Student: Which surface of Niabella acylphosphatase does this antibody Fv cover?

Target sequence: MKTKKIVITGKVQGVFFRKSAKEQADIMGILGTAENQSDGSVLIYAAGDEEPLQRFTDWCRKGPANATVTQVEVTDVPETQEYRWFEILG

Starting binder: VH: QVQLQQWGAGLLKPSETLSLTCGVYGESFGYFDWSWVRQPPGKRLEWIGEIEDDGSILYHPSLKSRVTISLDMSKNQFSLNLTSVTAADTAVYFCARLLTTLRSVEGPWGQGTLVTVSS VL: DIQMTQSPSFVSASVGDRVTITCRASQGVFNNLAWYQQKPGKAPKLVIYAADVLQSGVPSRFSGSGSGTEFTLTISSLQPEDFATYYCQHLRFESSFGQGTKLEIK

Structure prediction before any mutation:
Amino acid sequence: MKTKKIVITGKVQGVFFRKSAKEQADIMGILGTAENQSDGSVLIYAAGDEEPLQRFTDWCRKGPANATVTQVEVTDVPETQEYRWFEILG
Amino acid sequence: QVQLQQWGAGLLKPSETLSLTCGVYGESFGYFDWSWVRQPPGKRLEWIGEIEDDGSILYHPSLKSRVTISLDMSKNQFSLNLTSVTAADTAVYFCARLLTTLRSVEGPWGQGTLVTVSS
Amino acid sequence: DIQMTQSPSFVSASVGDRVTITCRASQGVFNNLAWYQQKPGKAPKLVIYAADVLQSGVPSRFSGSGSGTEFTLTISSLQPEDFATYYCQHLRFESSFGQGTKLEIK
Repeated sequence: MKTKKIVITGKVQGVFFRKSAKEQADIMGILGTAENQSDGSVLIYAAGDEEPLQRFTDWCRKGPANATVTQVEVTDVPETQEYRWFEILG
Repeated sequence: QVQLQQWGAGLLKPSETLSLTCGVYGESFGYFDWSWVRQPPGKRLEWIGEIEDDGSILYHPSLKSRVTISLDMSKNQFSLNLTSVTAADTAVYFCARLLTTLRSVEGPWGQGTLVTVSS
Repeated sequence: DIQMTQSPSFVSASVGDRVTITCRASQGVFNNLAWYQQKPGKAPKLVIYAADVLQSGVPSRFSGSGSGTEFTLTISSLQPEDFATYYCQHLRFESSFGQGTKLEIK
């Protein structure tokens, strides 16, 4: 079980990115959160096994159909929080 | 305390456009998602769609070709337009607040508007 | 579309009874399910969200369980104010409601 901080930059707000990420996370068994940032990026904390987490991260590089992803910054982070689900925060 | 009040015409003829507005009072309009739900007389609740605070919109597939939900952040309002109405669109229409993390209708709900489409 | 089917359609029970209502989804919805209570002439009220989390202000006699395709709402000791129609709603992307279960007090 690993946790990644994923910051997605581009045309990624107002395009269902958070809801689409939750759909993918639920399918792949990824827990965590998704939140819009004031600078226009989407911040995701994703927790899961290494292989599903890599698939989820790879999906984030594409995003939903209406998104234009220009950068994805991925950082391994210490386990800081227990997640029950993947939640959309704001 | 937050309150939702809704308004719009309640009597329509076939082929007209249903137009309802929901005003949000007492708290900030941002940070929440907003939804329209309807209930035909004596039948189940029907989810129409929702709009997120960032403008992302999701509609029920069966209504997608006829429905528009929109936000007006400057007026703290969101609206429903449903084109080409028929008698099957007769229902009580509710606006409602969703918490983003819940997606469920926490409330408050608007007071409800009976929309009748004449035959 | 994911269809939601509730059973039973009607329940007649006495005060103090344990009541269980079932909701079945035609496709898996994970834990993206809510339960609502609706009294005549009023807007619905959220009871349970995320399949098993009790909404604030709802009495602890209400509980939810299930995941995937099958979910239950349980009232452990029925009270007179609990007569209402109960709806489940899936929230996996698009959404829809079950047909409702009317709970009548004997």

Tutor: It covers the target's Q13–F16 loop, the helix face from R18 to I27, nearby N36, and the R84–G90 stretch. Binder residues are marked heavy or light and numbered sequentially along each chain. All structures and binding effects here are computed, not measured, and may be mistaken.

Student: Heavy E52 forms salt bridges with target R18 and K19, and heavy L58 rests against target F16 and K19. Any binding benefit from heavy E52→R with L58→Y?

Tutor: None. The pair is a large predicted liability, with no reliable bound structure. Arginine probably repels the basic patch, though neither change is tested alone.

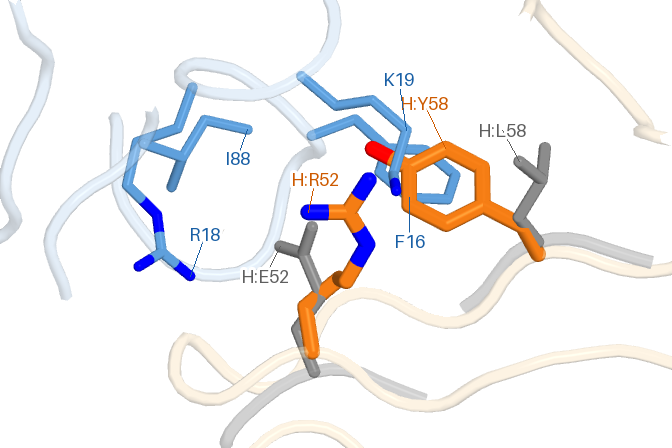
Heavy E52→R and L58→Y are laid onto the earlier pose near target F16, R18, K19 and I88, with old side chains gray, new ones orange and target residues blue. Here and below, any dashes link polar atoms that lie close in one sampled model; a bond that most other predictions lack is treated as absent in the text.

Student: Heavy I57 grazes target F16, and light N32 hydrogen-bonds to target K22 and D26. Do heavy I57→A and light N32→M weaken the interaction?

Tutor: Yes, the predicted interaction weakens greatly, and its geometry is uncertain. Methionine cannot replace asparagine's hydrogen bonds, which may contribute.

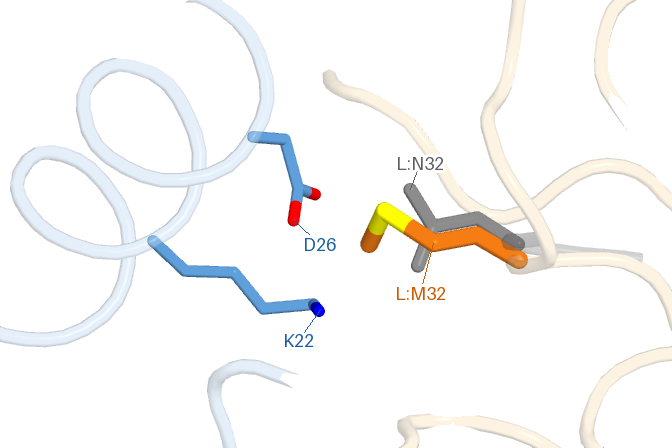
Light N32→M is laid onto the earlier pose beside target K22 and D26.

Student: Heavy D54 bonds with target G14, R18 and N36, and heavy S56 with the target backbone at V15 and F16. Do heavy D54→E and S56→K reduce the binder's hold?

Tutor: Yes, the modelled hold is much reduced. No dependable pose emerges, but longer glutamate may misalign aspartate's bonds, while lysine brings positive charge near target R18.

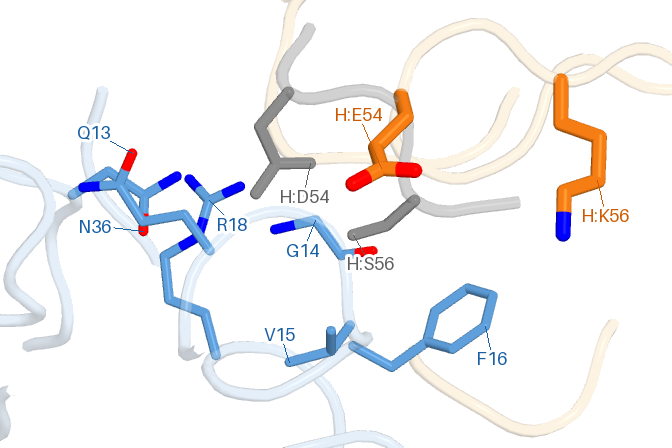
Heavy D54→E and S56→K appear with target Q13–F16, R18 and N36.

Student: Heavy E52 pairs with target R18 and K19, and heavy T101 bonds backbone to backbone with target I88. What's the verdict on heavy E52→Y with T101→N?

Tutor: Unfavorable: far weaker predicted binding, without a trustworthy structure. Losing the acid is a plausible cause, but the two effects cannot be separated.

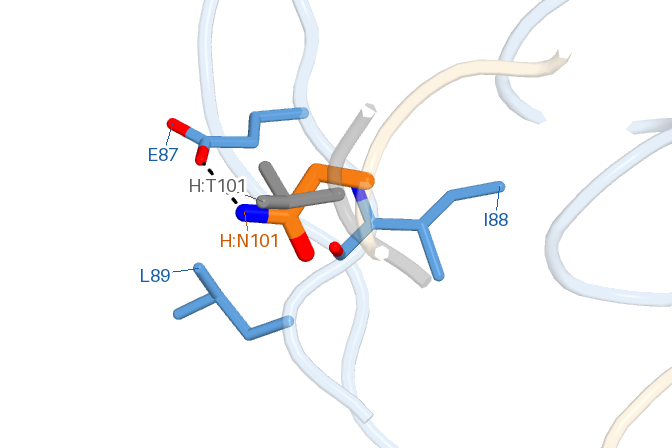
Heavy T101→N appears with target E87, I88 and L89.

Student: Heavy S56 lies along the target's G14–F16 loop. With S56→E alone, would binding get stronger?

Tutor: No, predicted binding stays about the same. Glutamate adds salt bridges to target R18 and K19, but the bond to target V15 goes, as does heavy E50's bridge to K19. These may cancel. The starting design remains the current lead.

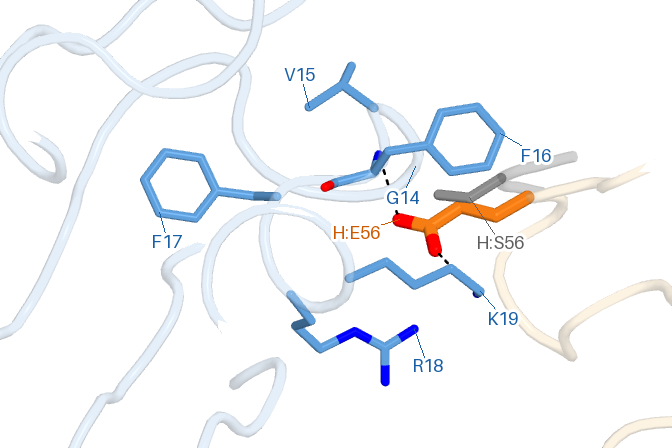
Heavy S56→E appears with target G14 through K19.

Student: Heavy R103, in CDR-H3, sits close to the positive target K19. Any benefit from R103→N?

Tutor: Yes, a predicted benefit, and the current lead now carries it. Asparagine settles against target E87, while heavy T101 gains packing with target I88 and light F93 with target F16. Relief of charge repulsion is the likely reason.

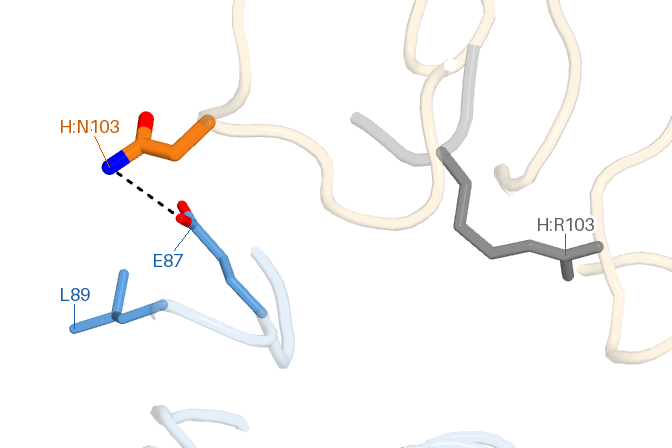
Heavy R103→N appears near target E87 and L89, with the old binder laid onto the new pose.

Student: Light F93 touches target F16, K19 and S20, and heavy S56 bonds to the target loop. Does light F93→Y with heavy S56→E weaken the interaction?

Tutor: Yes, sharply, in the prediction. Tyrosine keeps only target K19, and glutamate touches the loop without serine's hydrogen bonds. Loosening both sites together may be costly in this setting.

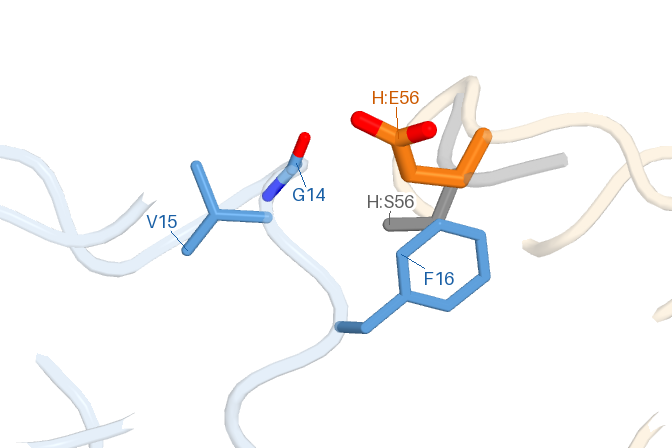
Heavy S56→E appears with target G14, V15 and F16.

Student: Heavy L99 has no steady target contact, while heavy S56 still bonds to the loop. Do heavy S56→E and L99→Y reduce the hold?

Tutor: No, the predicted hold becomes firmer, and both join the current lead. Glutamate touches target G14 and F16, and tyrosine makes no steady contact. Heavy T101 now reaches target K19 and K22, and heavy L102 meets target I88, so the pair may help by repositioning CDR-H3.

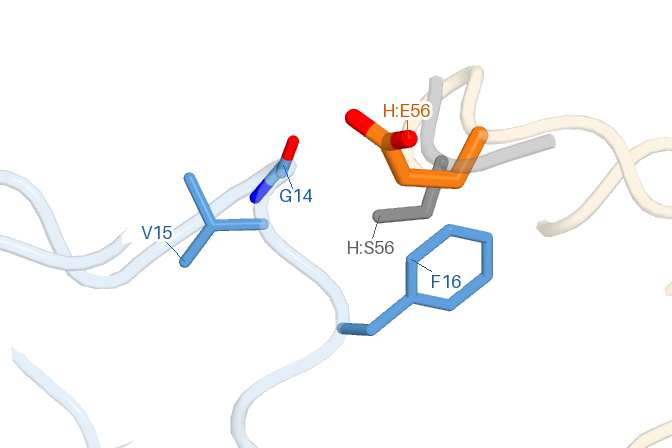
Heavy S56→E is shown beside target G14, V15 and F16.

Student: Light R92 forms a salt bridge with target E23. What's the verdict on R92→T?

Tutor: Unfavorable: weaker predicted binding. Short, neutral threonine only brushes target K19, so the missing charge pair probably explains the loss.

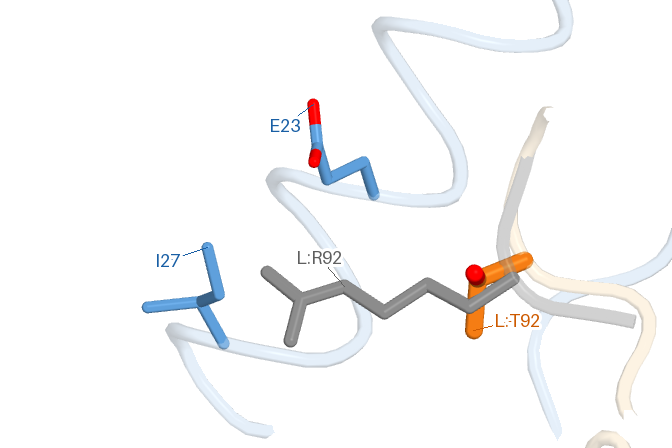
Light R92→T appears with target E23 and I27.

Student: Heavy W34 makes no lasting target contact, and light F93 touches target F16 and K19. Would heavy W34→L with light F93→Y strengthen binding?

Tutor: No, it is expected to weaken greatly. Tyrosine keeps only target K19, and leucine gains no contact. Removing a bulky tryptophan might disturb the antibody's own packing, which these contacts cannot show.

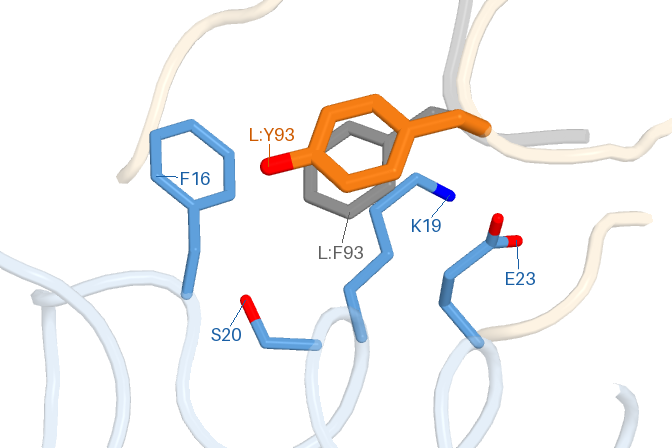
Light F93→Y appears with target F16, K19, S20 and E23.

Student: Heavy T101 contacts target K19 and K22, heavy L102 touches target I88, and light N32 bonds to target K22 and D26. Any benefit from heavy T101→Q and L102→F with light N32→V?

Tutor: None. They are a major predicted liability and leave the pose unresolved. Valine lacks asparagine's polar group, and the larger heavy side chains may crowd the interface.

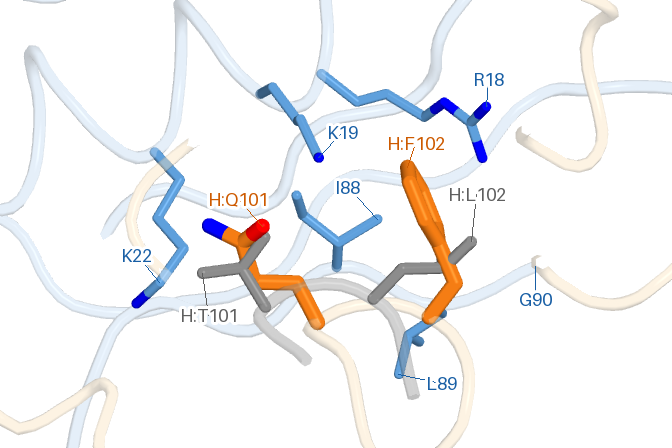
Heavy T101→Q and L102→F appear with target R18, K19, K22 and I88–G90.

Student: Light F30 covers target D26 and I27, light R92 pairs with target E23, and light F93 meets target F16 and K19. Do light F30→Y, R92→Y and F93→I weaken the interaction?

Tutor: Yes, the computed interaction is far weaker, with no convincing pose. Losing arginine's salt bridge probably contributes, as in the threonine round.

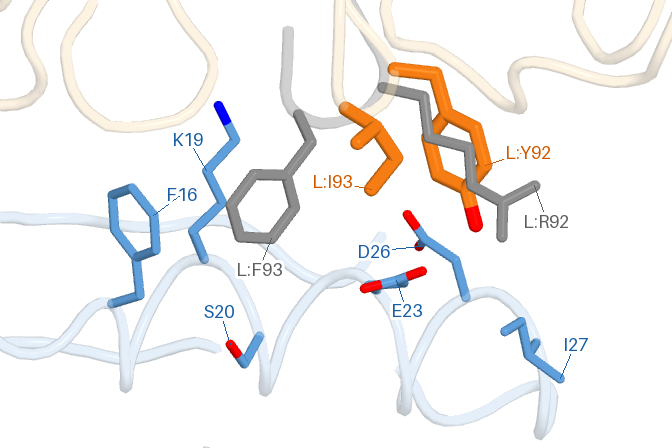
Light R92→Y and F93→I appear with target F16, K19, E23 and I27.

Student: Heavy E52 pairs with target K19, heavy I57 skims target F16, and heavy L58 touches both. Do heavy E52→A, I57→S and L58→R reduce the hold?

Tutor: Yes, the predicted hold drops steeply. Alanine and arginine both lose target K19, while serine still skims F16. Heavy D33 picks up K19, but heavy D53, D54 and T101 lose polar contacts. A less acidic CDR-H2 probably suits this basic patch poorly.

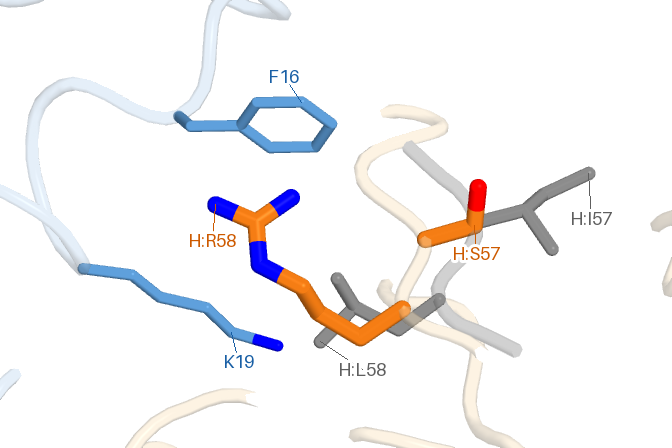
Heavy I57→S and L58→R appear with target F16 and K19.

Student: Heavy L102 leans on target I88. What's the verdict on L102→K?

Tutor: Indifferent: no real predicted difference, so the current lead keeps leucine. Lysine lies against target I88 and G90, perhaps offsetting its unfavorable closeness to target R18.

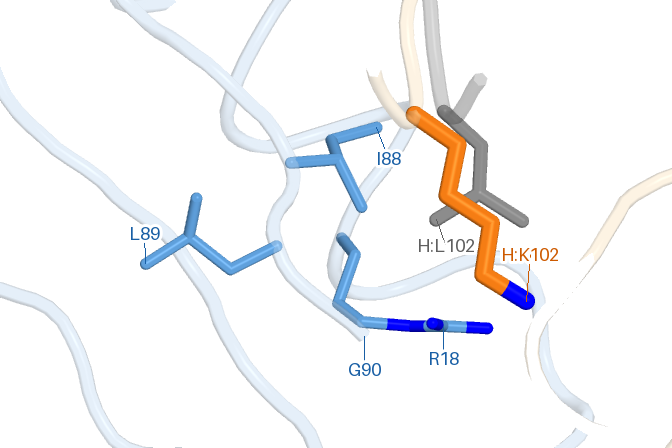
Heavy L102→K appears with target R18 and I88–G90.

Student: With heavy L102 on target I88 and light F93 on target F16 and K19, would heavy L102→I plus light F93→L strengthen binding?

Tutor: No, it is predicted to weaken instead. Isoleucine keeps target I88, while the new leucine trades target F16 for E23. Heavy L58 and T101 lose target K19, which may outweigh its new contacts with heavy D33 and E52.

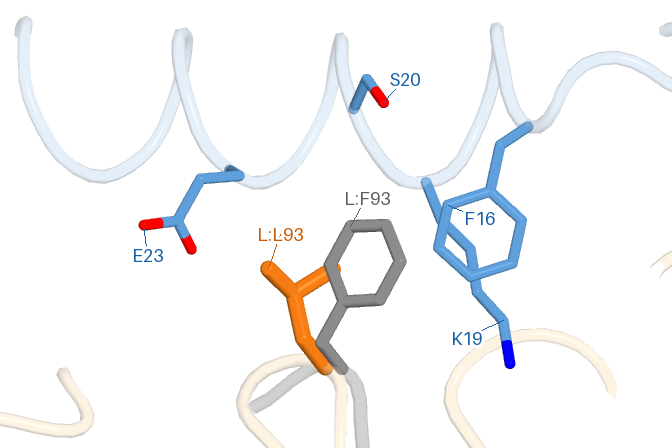
Light F93→L appears with target F16, K19, S20 and E23.

Student: Heavy L58 and light F93 both touch target F16 and K19, while heavy S104 has no steady contact. Any benefit from heavy L58→S and S104→T with light F93→I?

Tutor: None. The modelled loss is large. Serine and isoleucine scarcely reach the target, and threonine just grazes target E87. The hydrophobic cover over target F16 and K19 probably becomes too thin.

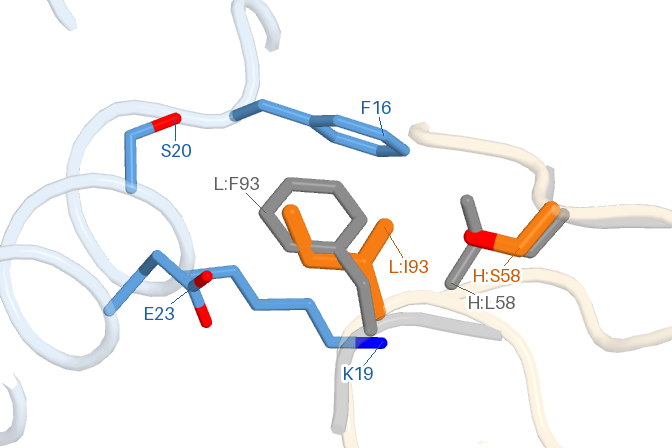
Heavy L58→S and light F93→I appear with target F16, K19, S20 and E23.

Student: Heavy L102 still rests on target I88. Does L102→D weaken the interaction?

Tutor: Yes, it weakens in the prediction, although aspartate keeps I88 and gains a salt bridge to target K19. Stripping water from a short acid may cost more than the bridge repays, whereas lysine can pack with its carbon chain and keep its charge exposed.

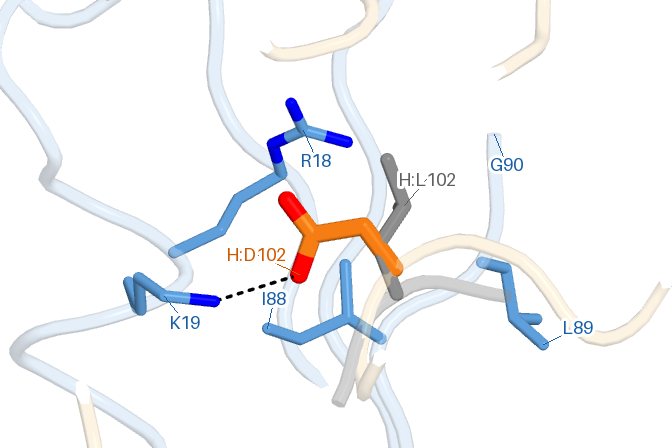
Heavy L102→D appears with target R18, K19 and I88–G90.

Student: Heavy F29 and V105 lack steady target contacts, and light F93 touches target F16 and K19. Do heavy F29→Y and V105→P with light F93→Y reduce the hold?

Tutor: No, the predicted hold becomes firmer, and all three enter the current lead. Light Y93 touches target K19 and hydrogen-bonds to it through its own backbone. Neither new heavy residue contacts the target steadily, but heavy Y99 now meets target K22 and bonds to the target backbone at I88, and heavy E52 regains target R18. Proline may reshape CDR-H3, though no single change can take the credit.

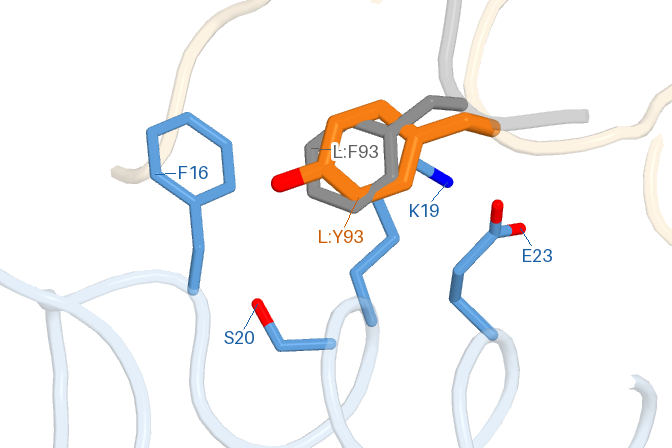
Light F93→Y is shown beside target F16, K19, S20 and E23.

Student: Which design is best overall?

Tutor: That one, with far better predicted binding than the start. It carries heavy F29→Y, S56→E, L99→Y, R103→N and V105→P, plus light F93→Y.

Final binder: VH: QVQLQQWGAGLLKPSETLSLTCGVYGESYGYFDWSWVRQPPGKRLEWIGEIEDDGEILYHPSLKSRVTISLDMSKNQFSLNLTSVTAADTAVYFCARLYTTLNSPEGPWGQGTLVTVSS VL: DIQMTQSPSFVSASVGDRVTITCRASQGVFNNLAWYQQKPGKAPKLVIYAADVLQSGVPSRFSGSGSGTEFTLTISSLQPEDFATYYCQHLRYESSFGQGTKLEIK

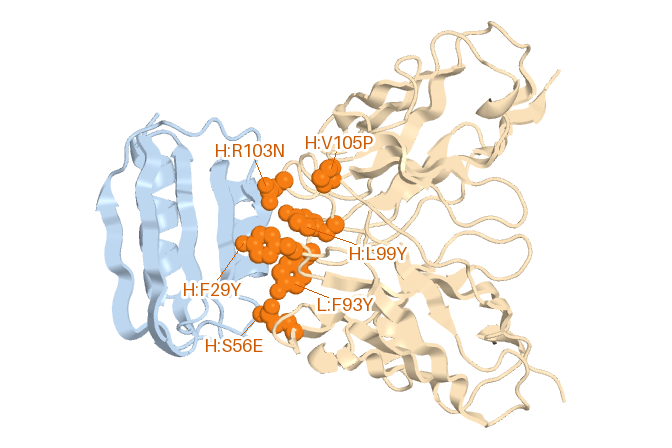
The final complex shows the target in pale blue and the binder in pale orange, with side chains that differ from the start as orange spheres.

Student: What does this target want from a binder?

Tutor: The predictions favor acids at heavy 50, 52, 53 and 54 around target R18 and K19, with leucine at heavy 58 covering F16 and K19. Along the target helix, they favor light R92 opposite E23, polar light N32 at K22 and D26, and light F30 over I27. Light 93 seems to prefer an aromatic ring, though tyrosine accompanies both losses and a gain.

At the target's C-terminal stretch, the best model places heavy Y99 against I88, heavy L102 and light A50 and V53 against W85, and light D52 opposite R84. Neutral asparagine is favored over arginine at heavy 103.

The predictions discourage positive charge near target K19, aspartate at heavy 102, and combinations that shrink heavy 58 or light 93 or make light 32 nonpolar. Much of this comes from grouped changes, so the clearest lessons are those at heavy 102, heavy 103 and light 92.